The starting design is a nanobody of 125 residues, modelled against an endonuclease from the Bacteroidota/Chlorobiota group. All structures and binding effects described here are computed, and none has been measured.

Target sequence: MKLQEGYHTYYIYIITNKSKTVLYTGVTNSLKTRLHQHSENCITGKITFASRYKVEFLLYYEKFTWIQEAISREKEIKGWRRDKKMELIKTINPDLDFLNYLFV

Starting nanobody: EVQLLESGGGEVQPGGSLRLSCAASGFIISLNIMSWYRQAPGKQREWVSTISSRGTANYAESVKGRFTISRDNAKNTLYLQMSSLRAEDTAVYYCAKPILVNGEIDGRSGFDAYWGQGTLVTVKP

Structure prediction before any mutation:
Amino acid sequence: MKLQEGYHTYYIYIITNKSKTVLYTGVTNSLKTRLHQHSENCITGKITFASRYKVEFLLYYEKFTWIQEAISREKEIKGWRRDKKMELIKTINPDLDFLNYLFV
Amino acid sequence: EVQLLESGGGEVQPGGSLRLSCAASGFIISLNIMSWYRQAPGKQREWVSTISSRGTANYAESVKGRFTISRDNAKNTLYLQMSSLRAEDTAVYYCAKPILVNGEIDGRSGFDAYWGQGTLVTVKP
């Protein structure tokens, strides 16, 4: 039985724009909230990297209990070239479907 | 219950071919994403290939052009056809059913999946 239900859950994630030309890697304690923020920032025009390039569509995520593991993984993935990030994404999402519906 | 049973491993000469099978029970293979992974002694488990429910296949660069993932929906079986085998392909090969979202698994392992027991492939030097 999980004892940290909704308390200390961390995600790394990779999001993209509609045309899938830009990739952004992040870490969060709530992917549902963060995806809403990315979408909302794109609508409101707040100036962030993600909103500037209309990056809001989820392609990939990994779930962690410990923040340090999530941060370490995010740092690793951020250092990768695009083709390696795409290879990782395609291990679980070969069709490159947008996965936002899983976090509504 | 979900079960995955790999078979077809064995010893083969360099340049040889093998076909691995993964008999699945407890779910319909064609409705799921299915993968092959491998683990050589002393090394981390390495992704080999994935096929989506729509039939889209992807491969690790190290096996592209030599391995083919496929399935037989009538037999509920996943396959990995391996050709032009090299010594570096020596490993235990695992069939996997990745879990995209269930909310029940912590992220300590990174990615969650159902795994088979594995089948050993040995490519002689």

Residues are numbered sequentially along each chain, not by an antibody scheme. The binder's CDR2 lies along target residues 90 to 97. Its T50 hydrogen-bonds to the backbone of target T91, and its S52 and T56 rest on target P94 while hydrogen-bonding to D95. Binder R54 forms salt bridges with target D95 and D97, and binder N58 leans on target K90. From the framework, W47 and E61 reach target E87. In CDR3, L100 and F111 sit against target I92.

## Position 111 to glycine

Swapping F to G at position 111 is predicted to be very harmful. The ring had covered target I92, and without it the mutant cannot be placed reliably, which suggests that this hydrophobic contact anchors the binder. The starting design remains the reference, the best design so far, on which each new mutant is built.

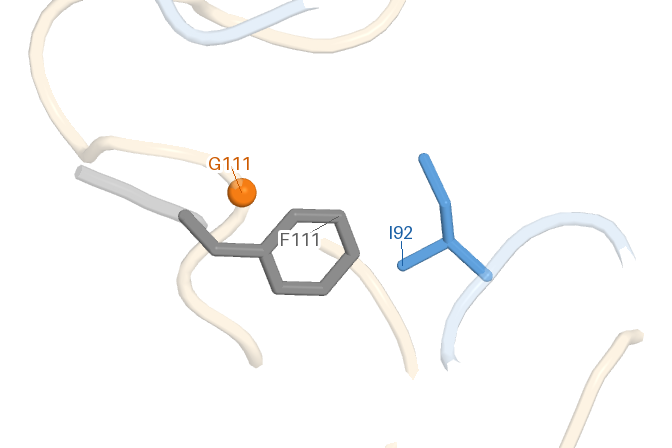
F to G at position 111, overlaid on the reference pose near target I92, with the old side chain gray, the new residue orange and the target blue. In every panel, a dashed line is a polar contact in that particular model; some don't hold up in repeat predictions, and the text doesn't count them.

## Positions 107 and 111

Combining G to N at position 107 with F to Q at position 111 is predicted to be very harmful. Binder G107 only grazed target K63 and T65, and the mutant has no dependable pose. A polar amide probably suits target I92 poorly, though losing a flexible glycine may also matter.

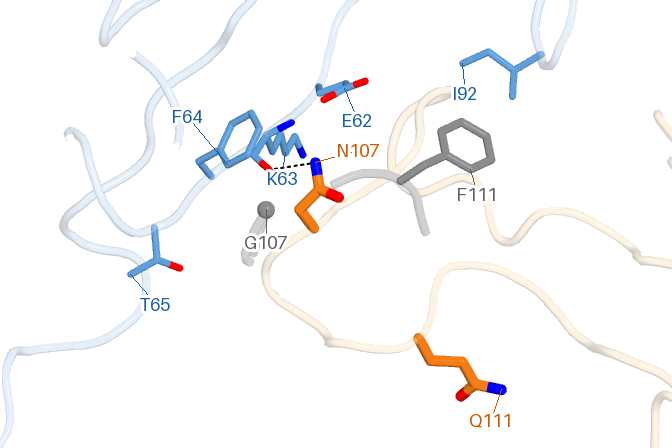
G to N at position 107 and F to Q at position 111, with target K63, T65 and I92.

## Position 98 to leucine

The swap of P to L at position 98 is predicted to be helpful, and this mutant becomes the reference. Proline made no lasting contact, whereas leucine lies against target I92, and binder S109 now meets target F64. The larger nonpolar side chain plausibly buries the isoleucine more fully.

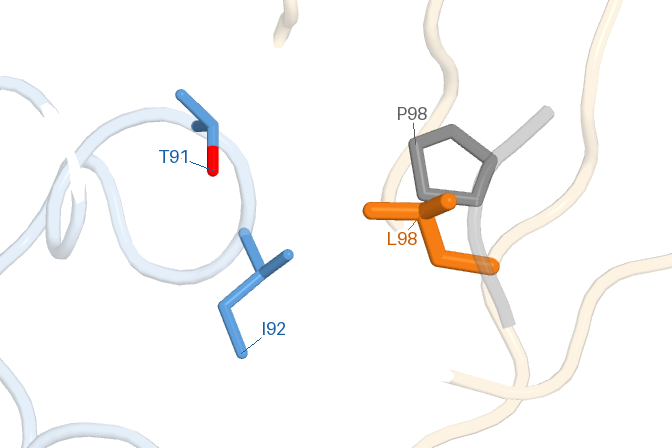
P to L at position 98, beside target T91 and I92.

## Position 104

Changing E to F at position 104 is predicted to be harmless but brings no gain, so it is not kept. A faint contact with target K63 gives way to packing against target E5, apparently an even trade.

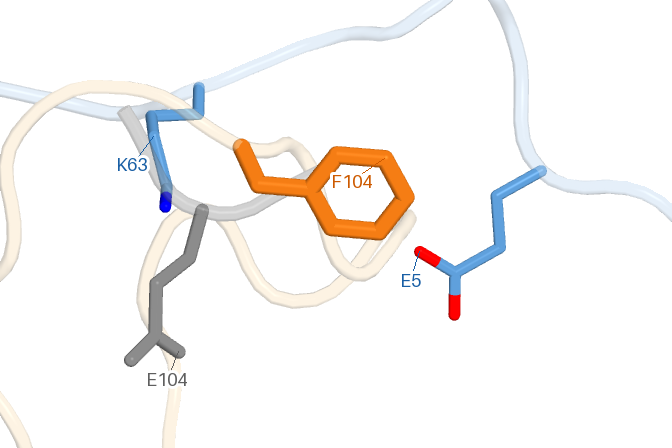
E to F at position 104, with target E5 and K63.

## Positions 56, 100 and 104

This mutant carries T to I at position 56, L to I at position 100 and E to Q at position 104, and is predicted to be very harmful. Lacking a hydroxyl, binder I56 loses the hydrogen bond to target D95. Binder I100 leaves target I92 for Y61 and L102, while binder Q104 still only brushes target K63. Elsewhere, binder S109 loses target F64 and E69, and binder D112 loses its salt bridge to target K63. Any of these losses could contribute.

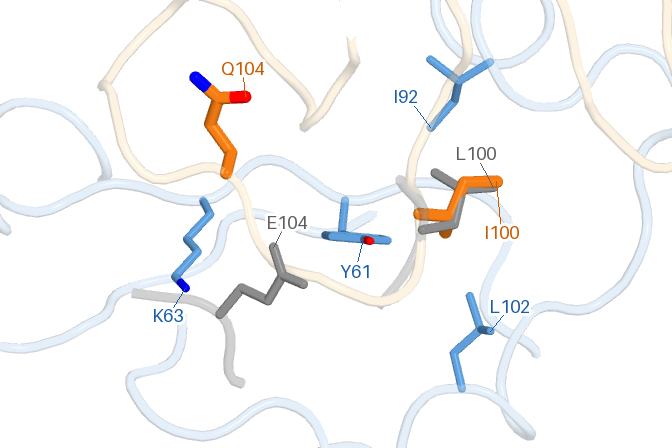
L to I at position 100 and E to Q at position 104, with target Y61, K63, I92 and L102.

## Position 101

On its own, V to S at position 101 is predicted to be harmless, and the reference stands. Both residues only skim target Y61, and serine also grazes target L102, so there seems to be little packing to lose.

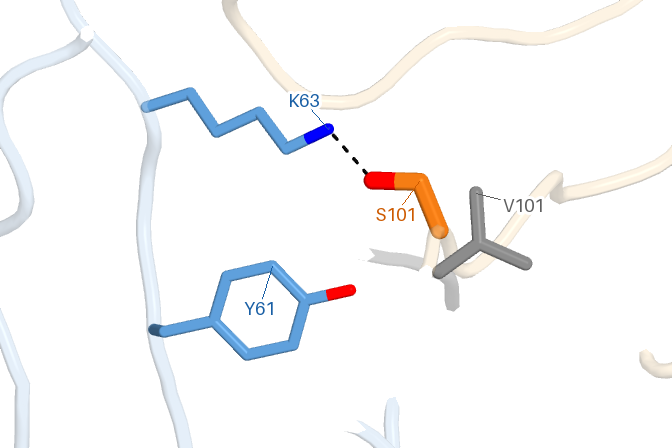
V to S at position 101, near target Y61 and K63.

## Positions 58, 102 and 109

Together, N to D at position 58, N to I at position 102 and S to Q at position 109 are predicted to be very harmful. Binder D58 stays against target K90 without forming a salt bridge. Binder Q109 gives up serine's packing on target F64 and hydrogen bond to E69, perhaps because it is too long for the site. New contacts from binder I102 to target M1 and binder F111 to target Y61 do not compensate.

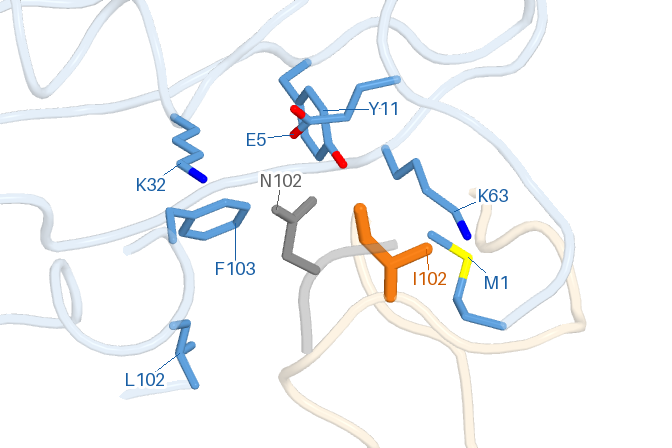
N to I at position 102, with target residues including M1, L102 and F103.

## Positions 33, 101 and 104

A mutant with I to T at position 33, V to S at position 101 and E to F at position 104 is predicted to be helpful, and all three swaps are carried forward. Binder S101 and F104 make backbone hydrogen bonds to target Y61 and K63, respectively, where contact had been faint, and binder N102 gains target E5. In CDR1, T33 stays at the fringe of target I92 and P94. CDR3 may now lie better along the target strand. Since the two CDR3 swaps were neutral singly, the gain could come from their pairing, from T33, or from both.

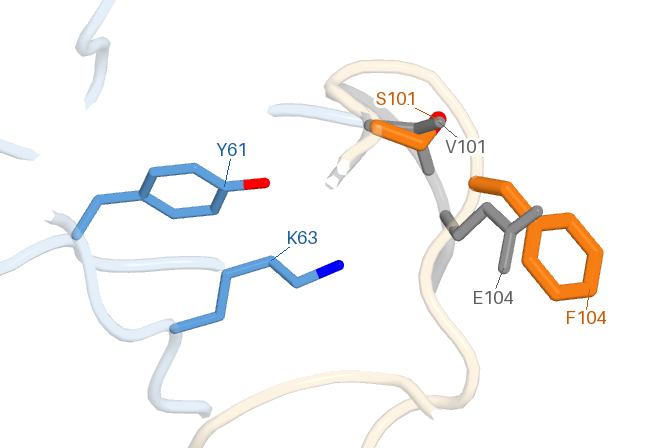
V to S at position 101 and E to F at position 104, with target Y61 and K63.

## Positions 101 and 104

Swapping S to Y at position 101 and F to D at position 104 is predicted to be harmful. Binder Y101 keeps the backbone bond to target Y61 and adds packing on target F103. However, binder D104 lets go of target K63, and binder N102 loses target E5 and F103, suggesting a looser loop tip.

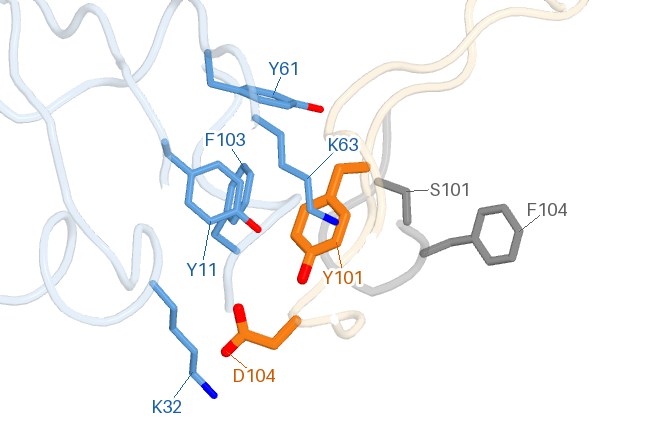
S to Y at position 101 and F to D at position 104, with target Y61, K63 and F103.

## Positions 58, 110 and 111

The set of N to L at position 58, G to Y at position 110 and F to I at position 111 is predicted to be very harmful. Binder L58 still meets target K90, but Y110 loses glycine's backbone pairing with target K63, possibly for lack of room. Binder I111 keeps target I92 but not Y61, which the ring also reached. The binder shifts, and its N102 leaves target E5 and F103.

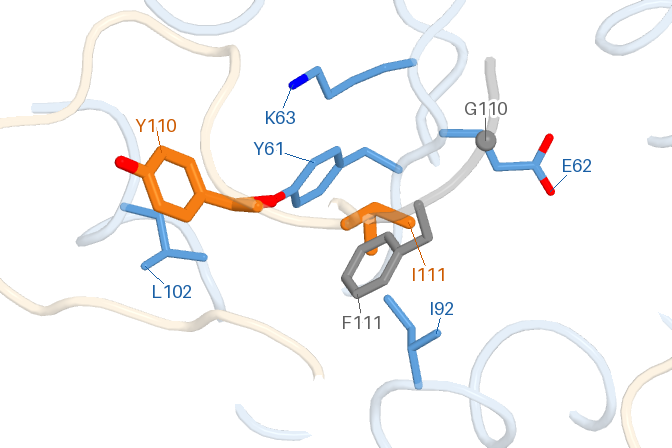
G to Y at position 110 and F to I at position 111, with target Y61, K63 and I92.

## Positions 50 and 104

With T to H at position 50 and F to Y at position 104, the effect is predicted to be very harmful. No trustworthy pose emerges to explain it. Binder T50 fitted against target T91 and P94, where histidine may be too bulky, but an effect of the tyrosine near target K63 cannot be excluded.

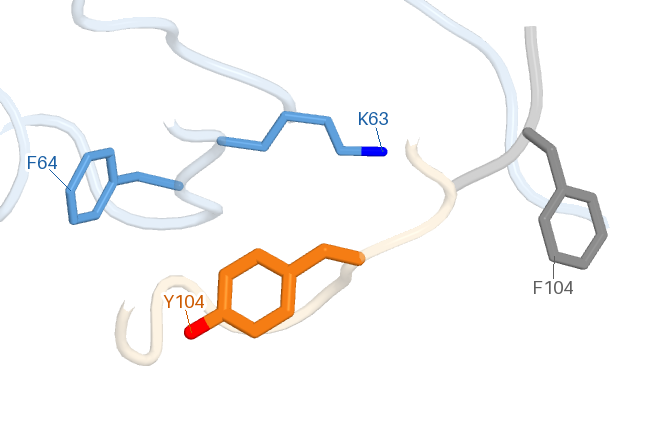
F to Y at position 104, overlaid on the reference pose near target K63 and F64.

## Positions 50 and 98

Pairing T to S at position 50 with L to P at position 98 is predicted to be harmful. Serine keeps the hydrogen bond to target T91 but, lacking the methyl group, loses packing on T91 and P94. Proline does touch target I92 here, although it undoes a helpful swap. New contacts, including binder T33 with target P94 and binder S35 with target T91, do not make up the difference.

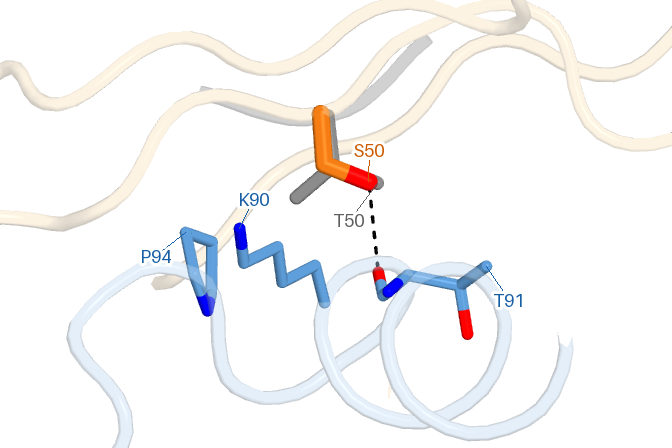
T to S at position 50, with target K90, T91 and P94.

## Position 111 to aspartate

The single swap of F to D at position 111 is predicted to be very harmful. Its contacts with target Y61 and I92 vanish, the binder moves, and binder G110 loses its backbone pairing with target K63. Burying a charge against nonpolar side chains is costly, which likely keeps aspartate out of the ring's place.

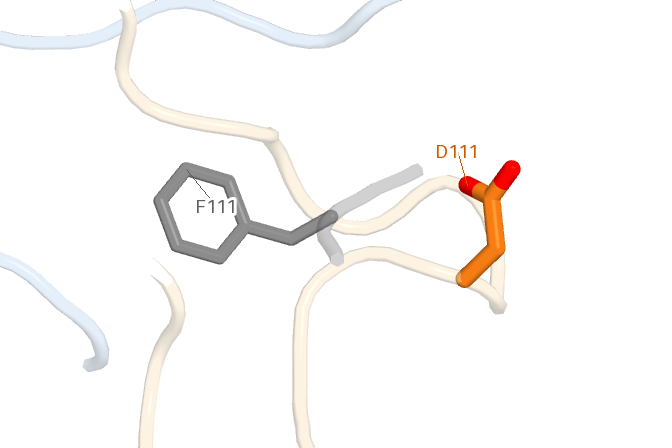
F to D at position 111, with the old binder overlaid on the new pose and no target residue near enough to draw.

## Positions 54 and 109

Changing R to Y at position 54 and S to T at position 109 is predicted to be harmful. Tyrosine still rests on target D95 but, being uncharged, cannot replace the salt bridges to D95 and D97. Binder T109 also loses target F64, so either swap may be responsible.

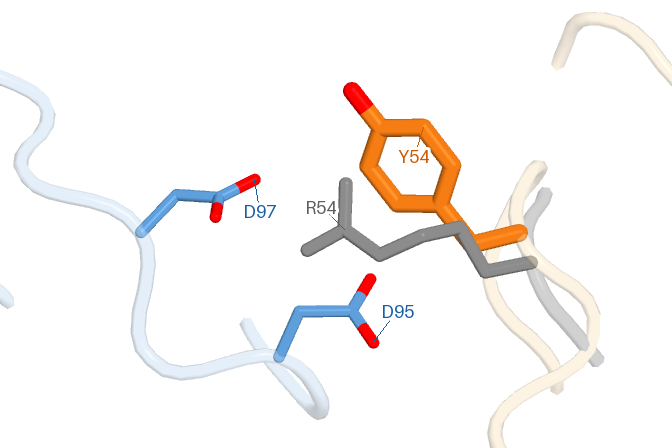
R to Y at position 54, with target D95 and D97.

## Position 98 to aspartate

Swapping L to D at position 98 is predicted to be very harmful. Aspartate abandons target I92, and binder I99 moves onto it as the pose changes. Binder N58 and N102 lose contacts too. As at position 111, this nonpolar patch appears to reject a carboxylate.

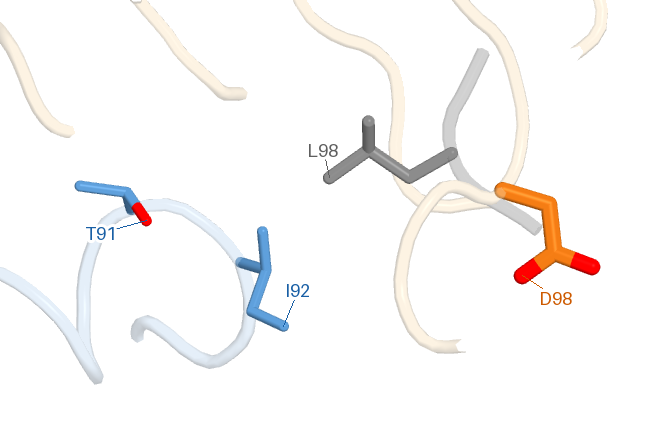
L to D at position 98, with target T91 and I92.

## Positions 100 and 111

A mutant joining L to D at position 100 with F to S at position 111 is predicted to be very harmful. Neither new residue holds the surface around target Y61 and I92. The binder shifts, and its S101 loses the backbone bond to target Y61. Given the earlier mutants, removing the ring could be enough to explain this.

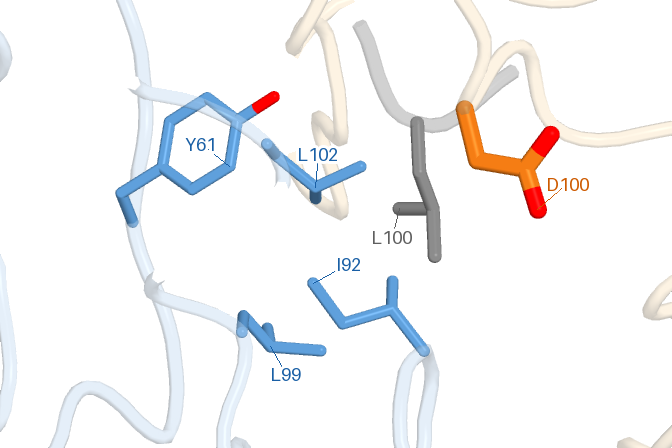
L to D at position 100, with target Y61, I92, L99 and L102.

## Positions 50, 58 and 106

Taken together, T to Q at position 50, N to M at position 58 and D to Y at position 106 are predicted to be very harmful. The mutant finds no convincing placement. Binder D106 had no stable contact, so suspicion falls on the longer CDR2 side chains beside target K90, T91 and P94, though neither is tested alone.

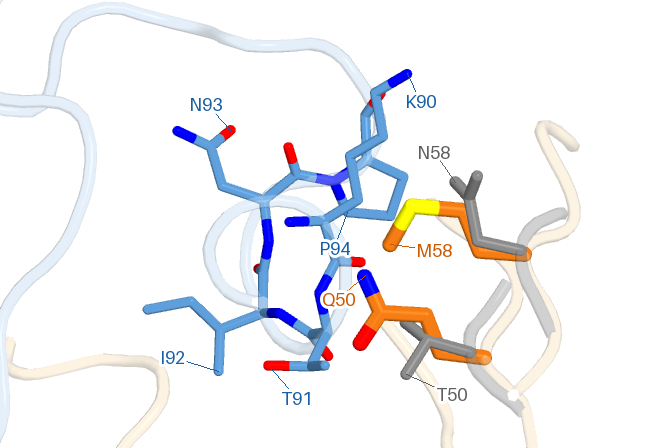
T to Q at position 50 and N to M at position 58, overlaid on the reference pose near target K90, T91 and P94.

## Positions 58 and 103

The pair of N to E at position 58 and G to Q at position 103 is predicted to be helpful, and both are kept. Binder E58 forms a salt bridge with target K90 and also touches P94, perhaps because it reaches farther than aspartate did. Binder Q103 adds a backbone hydrogen bond to target K63, where glycine had no steady contact. Binder W47 gains target E87 and binder F104 gains target T9, while binder N102 leaves target E5. The credit cannot be divided between the two swaps.

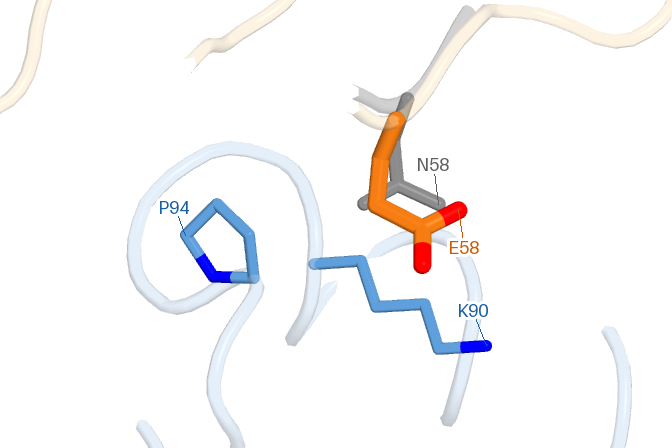
N to E at position 58, with target K90 and P94.

## The resulting design and the target's preferences

This last mutant is the best overall and is predicted to be far better than the start, with moderate confidence in its modelled interface. It differs from the start in carrying T33, E58, L98, S101, Q103 and F104.

Final nanobody: EVQLLESGGGEVQPGGSLRLSCAASGFIISLNTMSWYRQAPGKQREWVSTISSRGTAEYAESVKGRFTISRDNAKNTLYLQMSSLRAEDTAVYYCAKLILSNQFIDGRSGFDAYWGQGTLVTVKP

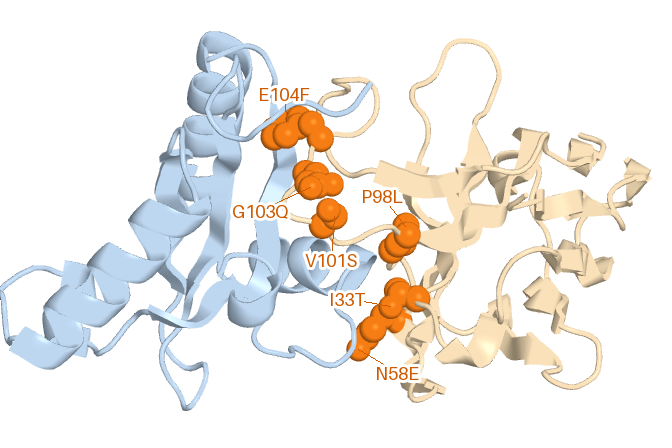
The final complex, with the target pale blue, the binder pale orange and side chains that differ from the start as orange spheres.

The predictions favor hydrophobic cover for target I92, with leucine at binder position 98 and phenylalanine at 111, supported by L100. Every mutant lacking F111 fares far worse, even though the ring is not among the main contacts of the final model. Along target Y61 and K63, they favor a CDR3 that offers backbone hydrogen bonds, with small residues at 109 and 110, an aromatic F104 lying across target L3, Y11 and F64, and binder D112 paired with target K63.

In CDR2, where the evidence comes from combined swaps, they favor threonine at 50, small hydroxyl side chains at 52 and 56, arginine at 54 facing target D95 and D97, and glutamate at 58 facing target K90. They argue most clearly against aspartate at binder position 98 or 111 and against losing the ring at 111, and more tentatively against added bulk at 50, 109 or 110.